Interviewer: What surface does the binder cover on this target, a DUF1801 domain-containing protein from a Paracoccaceae bacterium?

Designer: A patch made of helices, neighboring loops and a little strand, with both charged and nonpolar side chains. Every structure and binding outcome here comes from modeling the complex, and none is measured.

Interviewer: The target sequence, possibly one domain of the protein, is MLLDPHRLEEQLREATAIDTGVRDAYLTFAHARFPGETTVRPAGHGYIERELRFEAKGDWLYSAVLNQKWVLWYFRKPALNAGLIDPGETKERFPVSEETSRGEIKLRVRGSAEALAVLKWVGAE

The starting binder, a nanobody, is QVQLVESGGGLVQAGGSLRLSCAASGSIANVPRTGWYRQAPGKQRELVAAINQDGKIRYADSVKGRFTLSRDNAKNTVYLQMNSLKPEDTAVYYCNVVYGLQYWGQGTQVTVSS

Predicted complex (target, then binder):
């Protein structure tokens, strides 16, 4: 469930020169529906100006960071450590994904179809 | 919240068969992972069989060829057909669904006597 939809509107108004496909992907992530208690929160300040935080039971599971040419999606350590995401299967499903220095998995997303594929993979409805 | 109800466990002689069922309170058709784990006394919980949302099934090496995982999406139920049972298959078997979070059944005992 999206928290603070006013902040989402501000993020999109403030973000200039965003490719249309990228804007659509960000909106697709923002309106993601999860079973149970997972929420989507528009957030960011400083160097990460605009992101969506996917949170459940005090854990920050995933992040979608808005950039001009892509949404940078993270499978964060809490999700990996809780066994919600299998790293090997995820790399097989998204071969262009990359491991970060902290052992997380990141993926550049450029359109709604890619965003929906990621959402399906993480169990969104 | 997702409720999982296991059934089908019990006592069986070596070489016998059992079929475990796990009924979910919600749809399991497109969830990231559904399957079965087991835990024998004094051991860690281990994967037995799981199906991911691409339909790929993984089996533990110790059960491959003897156990078959299947799913009935219309009934929101996952099954574990266990054939050629051995005493080392004795454990509590747990249904598992990953659906935003991890959900576990309360477990069903399988005991294989020689």
């Amino acid at each position: 469930m999206l928290l603070d939809p006013h902040r989402l509107e501000e993020q999109l108004r403030e973000a200039t020169a965003i490719d249309t496909g990228v804007r659509d992907a960000y909106l697709t992530f923002a309106h993601a529906r999860f079973p149970g208690e997972t929420t989507v929160r528009p957030a960011g300040h400083g160097y990460i100006e605009r992101e969506l935080r996917f949170e459940a039971k005090g854990d920050w599971l995933y992040s979608a960071v808005l950039n001009q040419k892509w949404v940078l999606w993270y499978f964060r350590k809490p999700a990996l450590n809780a066994g919600l995401i299998d790293p090997g299967e995820t790399k097989e499903r998204f071969p262009v994904s990359e491991e970060t220095s902290r052992g997380e998995i990141k993926l550049r997303v450029r359109g709604s179809a890619e965003a929906l594929a990621v959402l399906k993979w993480v169990g969104a409805e | 919240q997702v409720q999982l109800v296991e059934s089908g466990g019990g006592l069986v002689q070596a070489g016998g068969s059992l079929r475990l069922s796990c009924a979910a309170s919600g749809s399991i058709a497109n969830v990231p992972r559904t399957g079965w784990y087991r835990q024998a006394p004094g051991k860690q919980r281990e994967l037995v069989a799981a199906i991911n949302q691409d339909g790929k099934i993984r089996y533990a090496d110790s059960v491959k060829g003897r156990f078959t995982l299947s799913r009935d999406n219309a009934k929101n139920t996952v099954y574990l057909q266990m054939n050629s049972l051995k005493p080392e298959d004795t454990a509590v078997y747990y249904c598992n669904v990953v659906y935003g979070l991890q959900y576990w059944g309360q477990g069903t005992q399988v005991t294989v006597s020689s």

Numbering is sequential along each chain, with no antibody scheme. Each step mutates the best binder so far, the parent. What does Lys56Trp do in CDR2?

Designer: The starting nanobody cannot be placed reliably on the target, so Lys56 has no known partner. Predicted binding is reduced. Exchanging a flexible charge for a large ring leaves the placement uncertain, and no contact explains the loss.

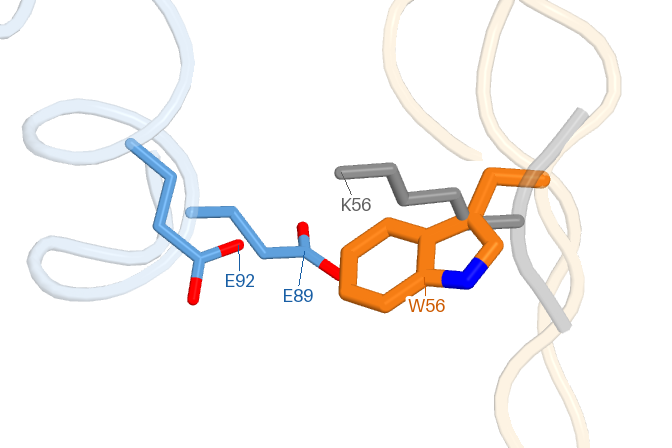
Lys56Trp near target Glu89 and Glu92, with the old side chain gray, the new one orange and target residues blue. Only one of the repeated predictions is pictured each time, with dashes for its possible hydrogen bonds; a bond that most other predictions lack is treated as absent in the text.

Interviewer: What about Gly100Tyr/Leu101Ile, in CDR3?

Designer: Neither original residue has contacts we can trust. Computed binding goes down. The pair adds an aromatic ring and moves a branch closer to the backbone, but without a settled complex I can't say which matters.

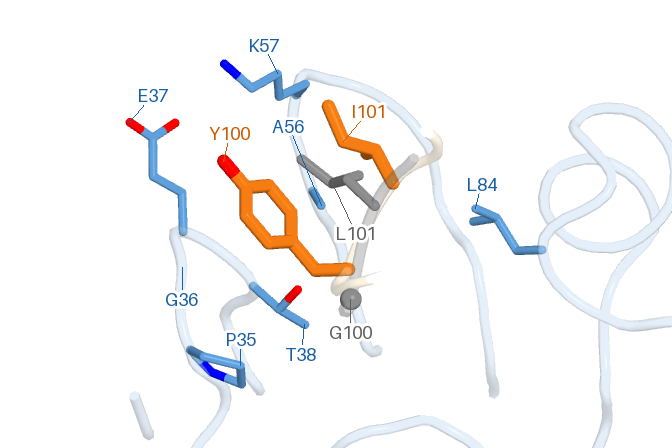
Gly100Tyr/Leu101Ile with target residues including Pro35, Thr38, Lys57 and Leu84.

Interviewer: And Asn52Tyr/Tyr103Gln?

Designer: These sit in CDR2 and CDR3, both with unknown partners. The combination is computed to be unfavorable. One loop gains a ring and the other loses one, and no dependable binding mode emerges to explain the result.

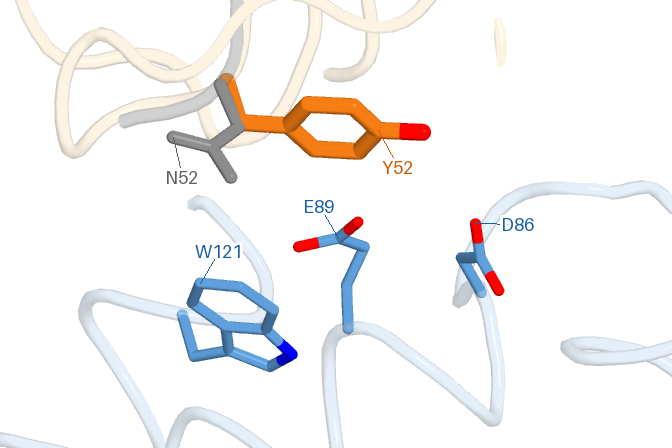
Asn52Tyr with target Asp86, Glu89 and Trp121.

Interviewer: How does Lys56Thr fare?

Designer: It replaces the same unplaced lysine with something small and polar, and is expected to reduce affinity. The orientation remains unresolved. Threonine and tryptophan both remove the positive charge, so that charge may be useful.

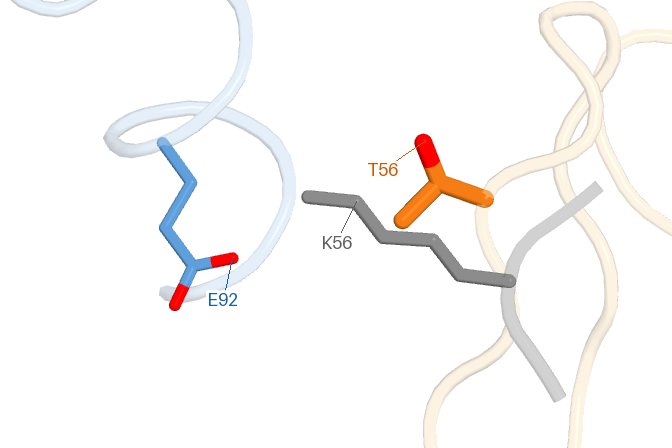
Lys56Thr beside target Glu92.

Interviewer: What happens with Arg33Gly/Asp54Glu?

Designer: Arg33 is in CDR1 and Asp54 in CDR2, again with no established contacts. Predicted binding is reduced. Deleting one side chain and lengthening the other yields no reliable complex, and their effects can't be separated.

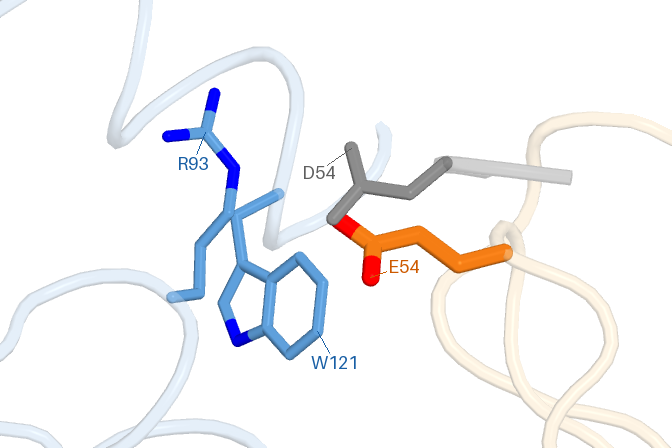
Asp54Glu with target Arg93 and Trp121.

Interviewer: And Gly100Ile?

Designer: The parent offers no clear picture of this CDR3 glycine's surroundings. Computed binding goes down, and the variant's position is just as doubtful. Isoleucine may restrict a loop that needs glycine's freedom, but that is a guess. The starting sequence remains the parent.

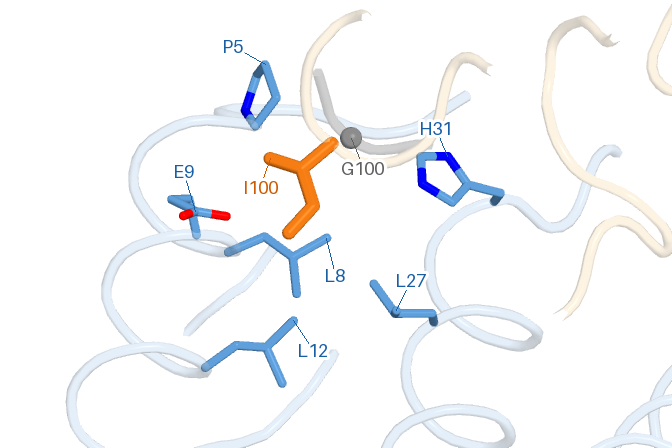
Gly100Ile, with the old binder overlaid on the new pose, near target residues including Leu8, Leu12, Leu27 and His31.

Interviewer: What does Gln53Ser/Leu101Trp do?

Designer: It changes CDR2 and CDR3 at residues with no assignable partners. Predicted binding is improved, and this becomes the parent. The nanobody now has a well-defined placement, with Trp101 resting against target Lys57 and Leu84, and Ser53 grazing target Lys120 and Trp121. A broad indole ring suits leucine and the hydrocarbon stretch of lysine, while a small serine may let CDR2 approach. The mutations arrive together, so neither gets sole credit.

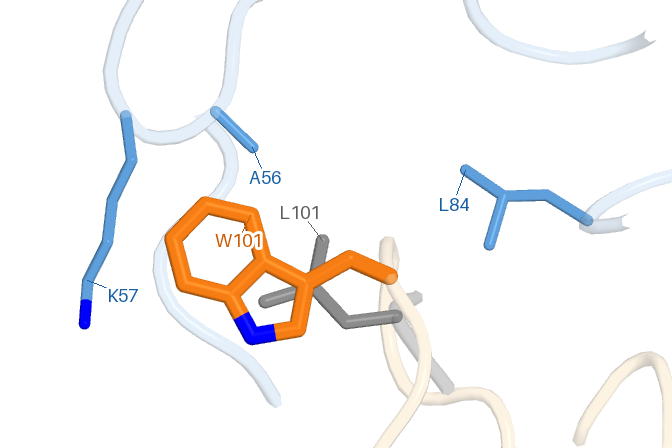
Leu101Trp with target Ala56, Lys57 and Leu84.

Interviewer: From there, what about Arg58Lys/Gly100Arg?

Designer: Arg58 in CDR2 lies against target Asp86 and Glu89, forming a salt bridge with Asp86. Gly100 just brushes target Thr38, Ala56, Leu61 and Leu84. The pair is computed to be strongly unfavorable, and the defined placement is lost. Lysine keeps the charge but lacks arginine's flat hydrogen-bonding group, while arginine at 100 adds considerable bulk. Either could be responsible.

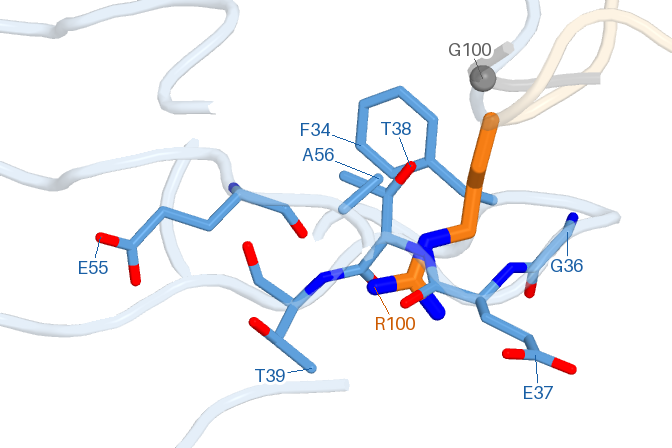
Gly100Arg from the double mutant, overlaid on the parent's pose, near target residues including Glu37, Thr38, Glu55 and Ala56.

Interviewer: And Gly100Arg alone?

Designer: Only the glycine, with those same light contacts, changes. Computed binding goes down sharply, again with no reliable complex. This mutation suffices for a large loss, so the previous step tells us little about Lys58. The loop probably needs glycine's small size or backbone freedom, which also fits the tyrosine and isoleucine results.

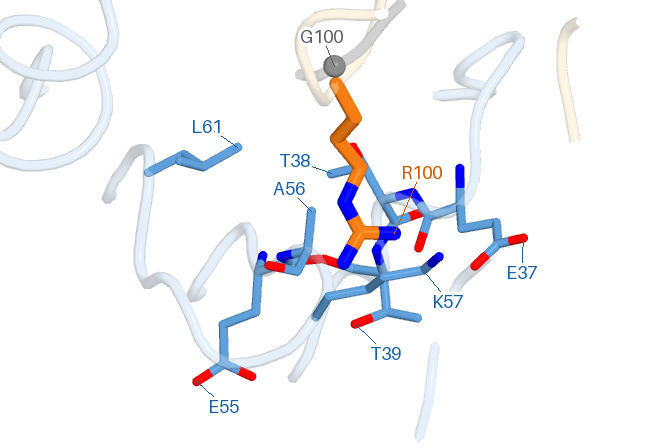
Gly100Arg overlaid on the parent's pose, near target residues including Thr38, Ala56, Lys57 and Leu61.

Interviewer: What does Trp101Gly do?

Designer: It removes the ring that sits on target Lys57 and Leu84. That is expected to reduce affinity greatly, and the nanobody no longer settles in one place. With Ser53 still present, this suggests that Trp101 is an anchor, although glycine may also loosen the loop.

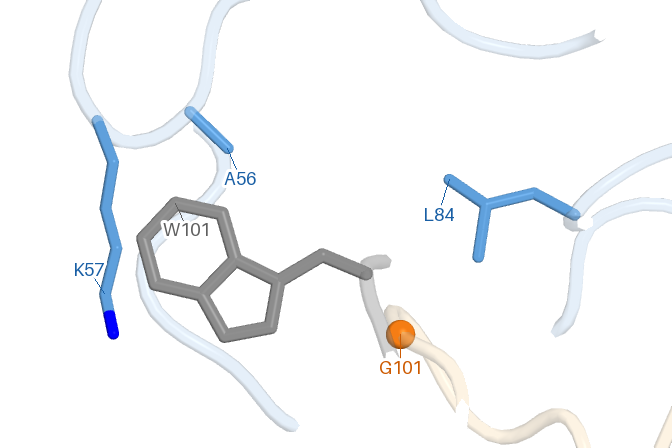
Trp101Gly with target Ala56, Lys57 and Leu84.

Interviewer: How about Tyr99Phe?

Designer: Tyr99 in CDR3 leans on target Pro35. Predicted binding is essentially unchanged, so the parent keeps tyrosine. Phenylalanine meets the same proline, suggesting that the contact is nonpolar and the hydroxyl adds little.

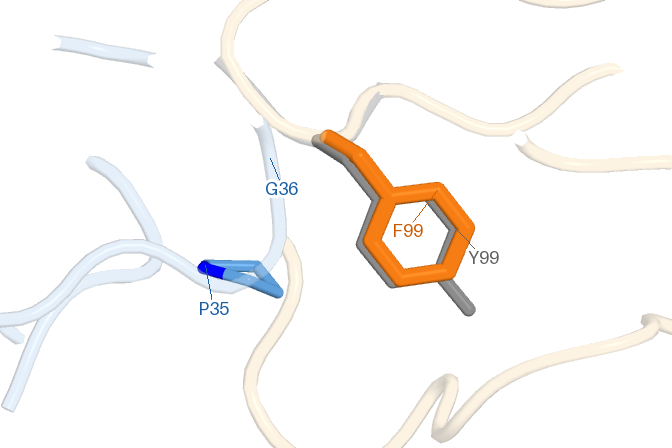
Tyr99Phe beside target Pro35 and Gly36.

Interviewer: And Pro32Ile, in CDR1?

Designer: Pro32 nestles against target Val122 and Gly123. The mutation is computed to be highly unfavorable, leaving the orientation uncertain. Isoleucine is nonpolar too, so proline's compact shape or its constraint on the backbone is probably what counts.

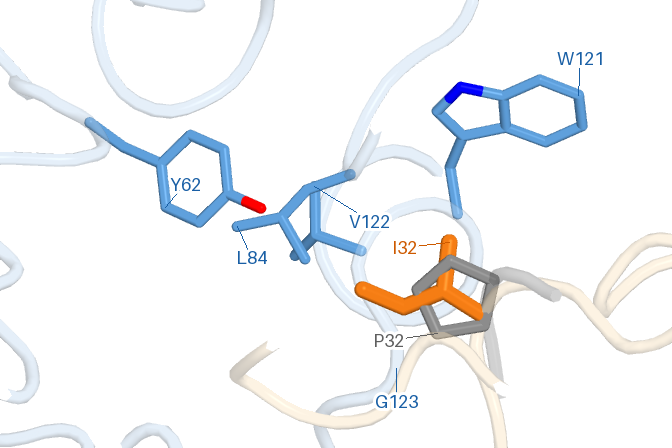
Pro32Ile with target residues including Trp121, Val122 and Gly123.

Interviewer: What about its neighbor, with Arg33Phe?

Designer: Arg33 hydrogen-bonds to the backbone of target Gly83. Predicted binding is much reduced, and no trustworthy complex remains. Phenylalanine's side chain cannot donate that bond, which is a plausible cause. The earlier glycine couldn't either, though it came with another mutation.

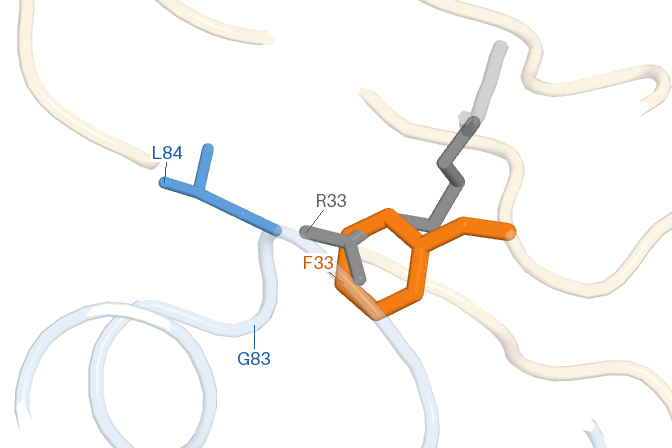
Arg33Phe near target Gly83 and Leu84.

Interviewer: What happens with Tyr99Pro?

Designer: This replaces the ring lying on target Pro35. Computed binding goes down steeply, and the binding mode becomes unclear. Proline restricts the backbone and lacks an amide hydrogen, so it may distort the stretch leading to Gly100 and Trp101.

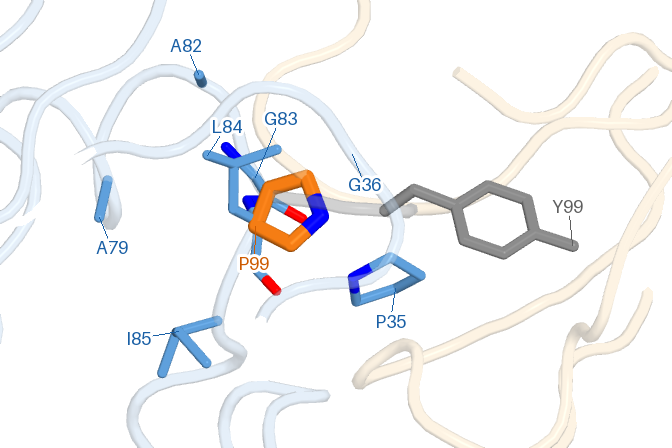
Tyr99Pro overlaid on the parent's pose, near target residues including Pro35, Ala82 and Leu84.

Interviewer: And Tyr99Val?

Designer: It starts from the same tyrosine contact with target Pro35. This mutation is expected to enhance affinity and is carried forward. Val99 still touches the proline, while the binder's Gln102 gives up its packing against target Leu84. The contacts alone don't explain the gain. Perhaps a compact, branched residue supplies enough nonpolar surface and supports the loop's shape better than a ring does, without proline's backbone penalty.

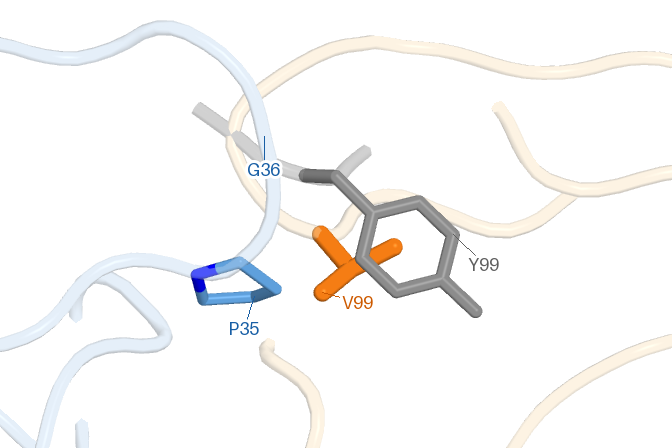
Tyr99Val beside target Pro35 and Gly36.

Interviewer: What does Asp54Phe do in CDR2?

Designer: Asp54 forms salt bridges with target Arg93 and Lys120. Predicted binding is improved, making this the new parent. Phe54 packs against both of those residues and also target Ala117 and Trp121. Arginine and lysine have long hydrocarbon stems, so a positively charged patch can offer a nonpolar seat. Covering it probably gains more than exposed salt bridges, which compete with water.

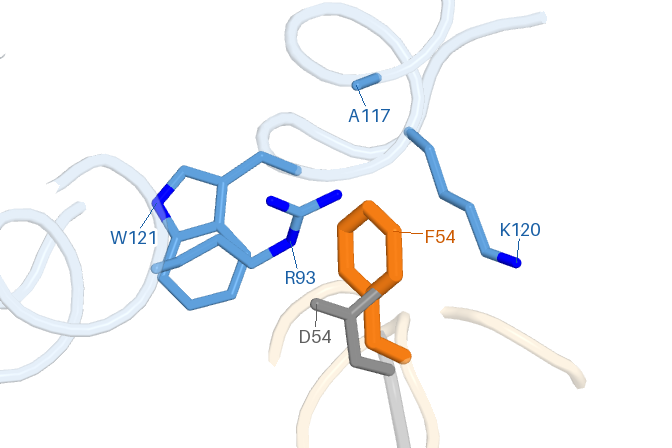
Asp54Phe with target Arg93, Ala117, Lys120 and Trp121.

Interviewer: How about Gly55Asp, next door?

Designer: Gly55 makes no persistent contact with the target. Computed binding goes up, and the parent takes on the aspartate. Asp55 has no lasting partner either, so contacts don't account for the gain. It might steady the CDR2 turn, or restore negative charge near the target's basic patch.

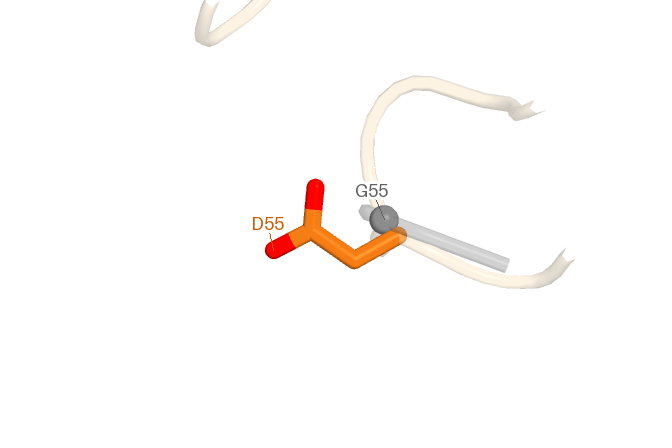
Gly55Asp, with no target residue close enough to be drawn.

Interviewer: And Ser53Tyr/Gln102Ala?

Designer: In this parent, Ser53 sits against target Lys120 and hydrogen-bonds to its backbone, while Gln102 in CDR3 bonds to the backbone of target Ala82. Together the mutations are expected to reduce affinity substantially, and the complex loses its definition. Tyrosine may be too large for so close an approach, and alanine lacks glutamine's amide. I can't divide the loss between them.

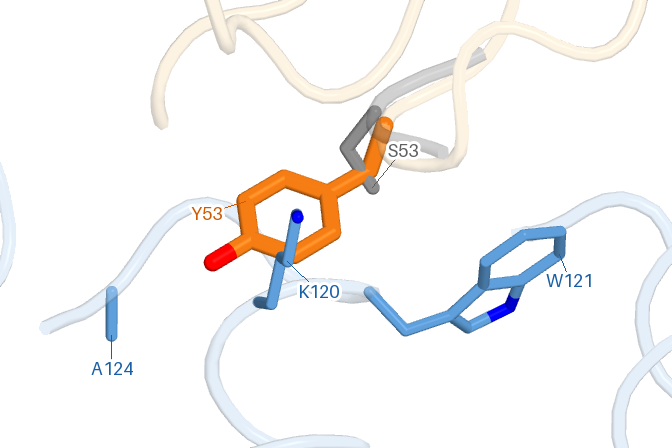
Ser53Tyr overlaid on the parent's pose, near target Lys120, Trp121 and Ala124.

Interviewer: What about Phe54His/Arg58Asn?

Designer: Phe54 covers target Arg93, Ala117, Lys120 and Trp121. Arg58 now forms salt bridges with target Asp86 and Glu89, and also packs against Glu89. Predicted binding is greatly reduced, with no dependable placement. Histidine is more polar than phenylalanine, and asparagine is short and uncharged, so both sites could suffer, but neither mutation is isolated.

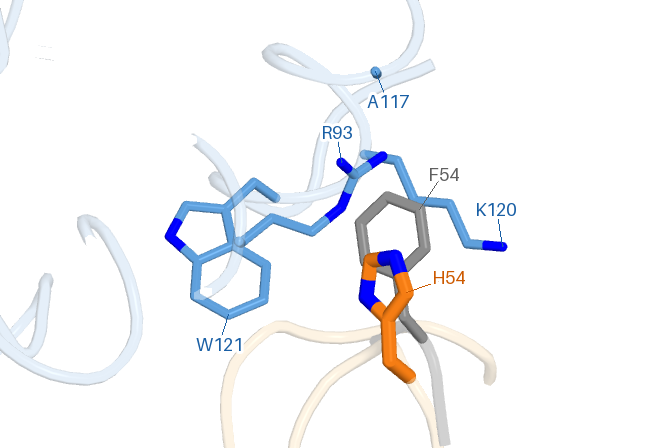
Phe54His with target Arg93, Ala117, Lys120 and Trp121.

Interviewer: Which design comes out best overall?

Designer: The one carrying Gln53Ser/Asp54Phe/Gly55Asp/Tyr99Val/Leu101Trp. Its predicted binding is far better than the start's, and its interface is modeled with confidence. Its sequence is QVQLVESGGGLVQAGGSLRLSCAASGSIANVPRTGWYRQAPGKQRELVAAINSFDKIRYADSVKGRFTLSRDNAKNTVYLQMNSLKPEDTAVYYCNVVVGWQYWGQGTQVTVSS

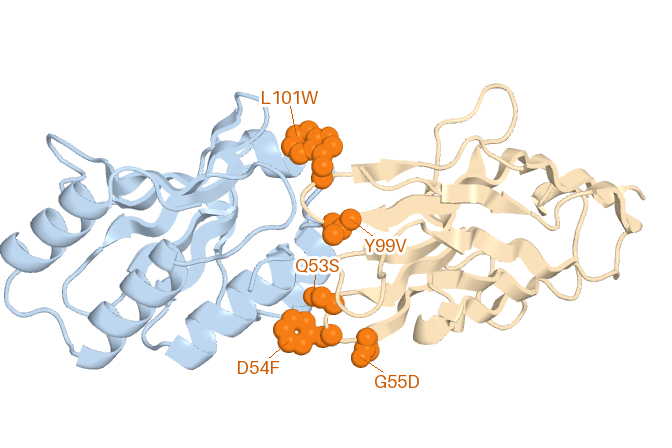
The whole final complex, with the target pale blue, the binder pale orange and side chains that differ from the start as orange spheres.

Interviewer: So what does this target want from a binder?

Designer: The predictions favor nonpolar anchors with polar contacts around them. In CDR3, Trp101 provides a large ring that, in the final model, meets target Lys57, Leu61, Ala82 and Leu84. Val98 also touches target Leu84, the compact Val99 meets target Pro35, and Gly100 is best left without a side chain. In CDR2, the patch around target Arg93, Ala117, Lys120 and Trp121 prefers phenylalanine at 54 to aspartate. Asp55 is favored for reasons that remain unclear. In CDR1, Pro32 fits against target Val122 and Gly123.

The target's acidic residues pair with basic or polar binder side chains: Asp86 and Glu89 with Arg58, Glu92 with Lys56, and Glu89 with Asn52, which also touches target Trp121. The binder's Arg33, Ser53 and Gln102 hydrogen-bond to the target backbone at Gly83, Lys120 and Ala82, respectively. Support for Asn52, Ser53, Arg58 and Gln102 is less direct, since each changes only alongside another residue.

The predictions argue against bulk at 100, proline at 99, stripping the ring from 101, replacing Pro32 with isoleucine, and giving up the hydrogen-bond donor at 33.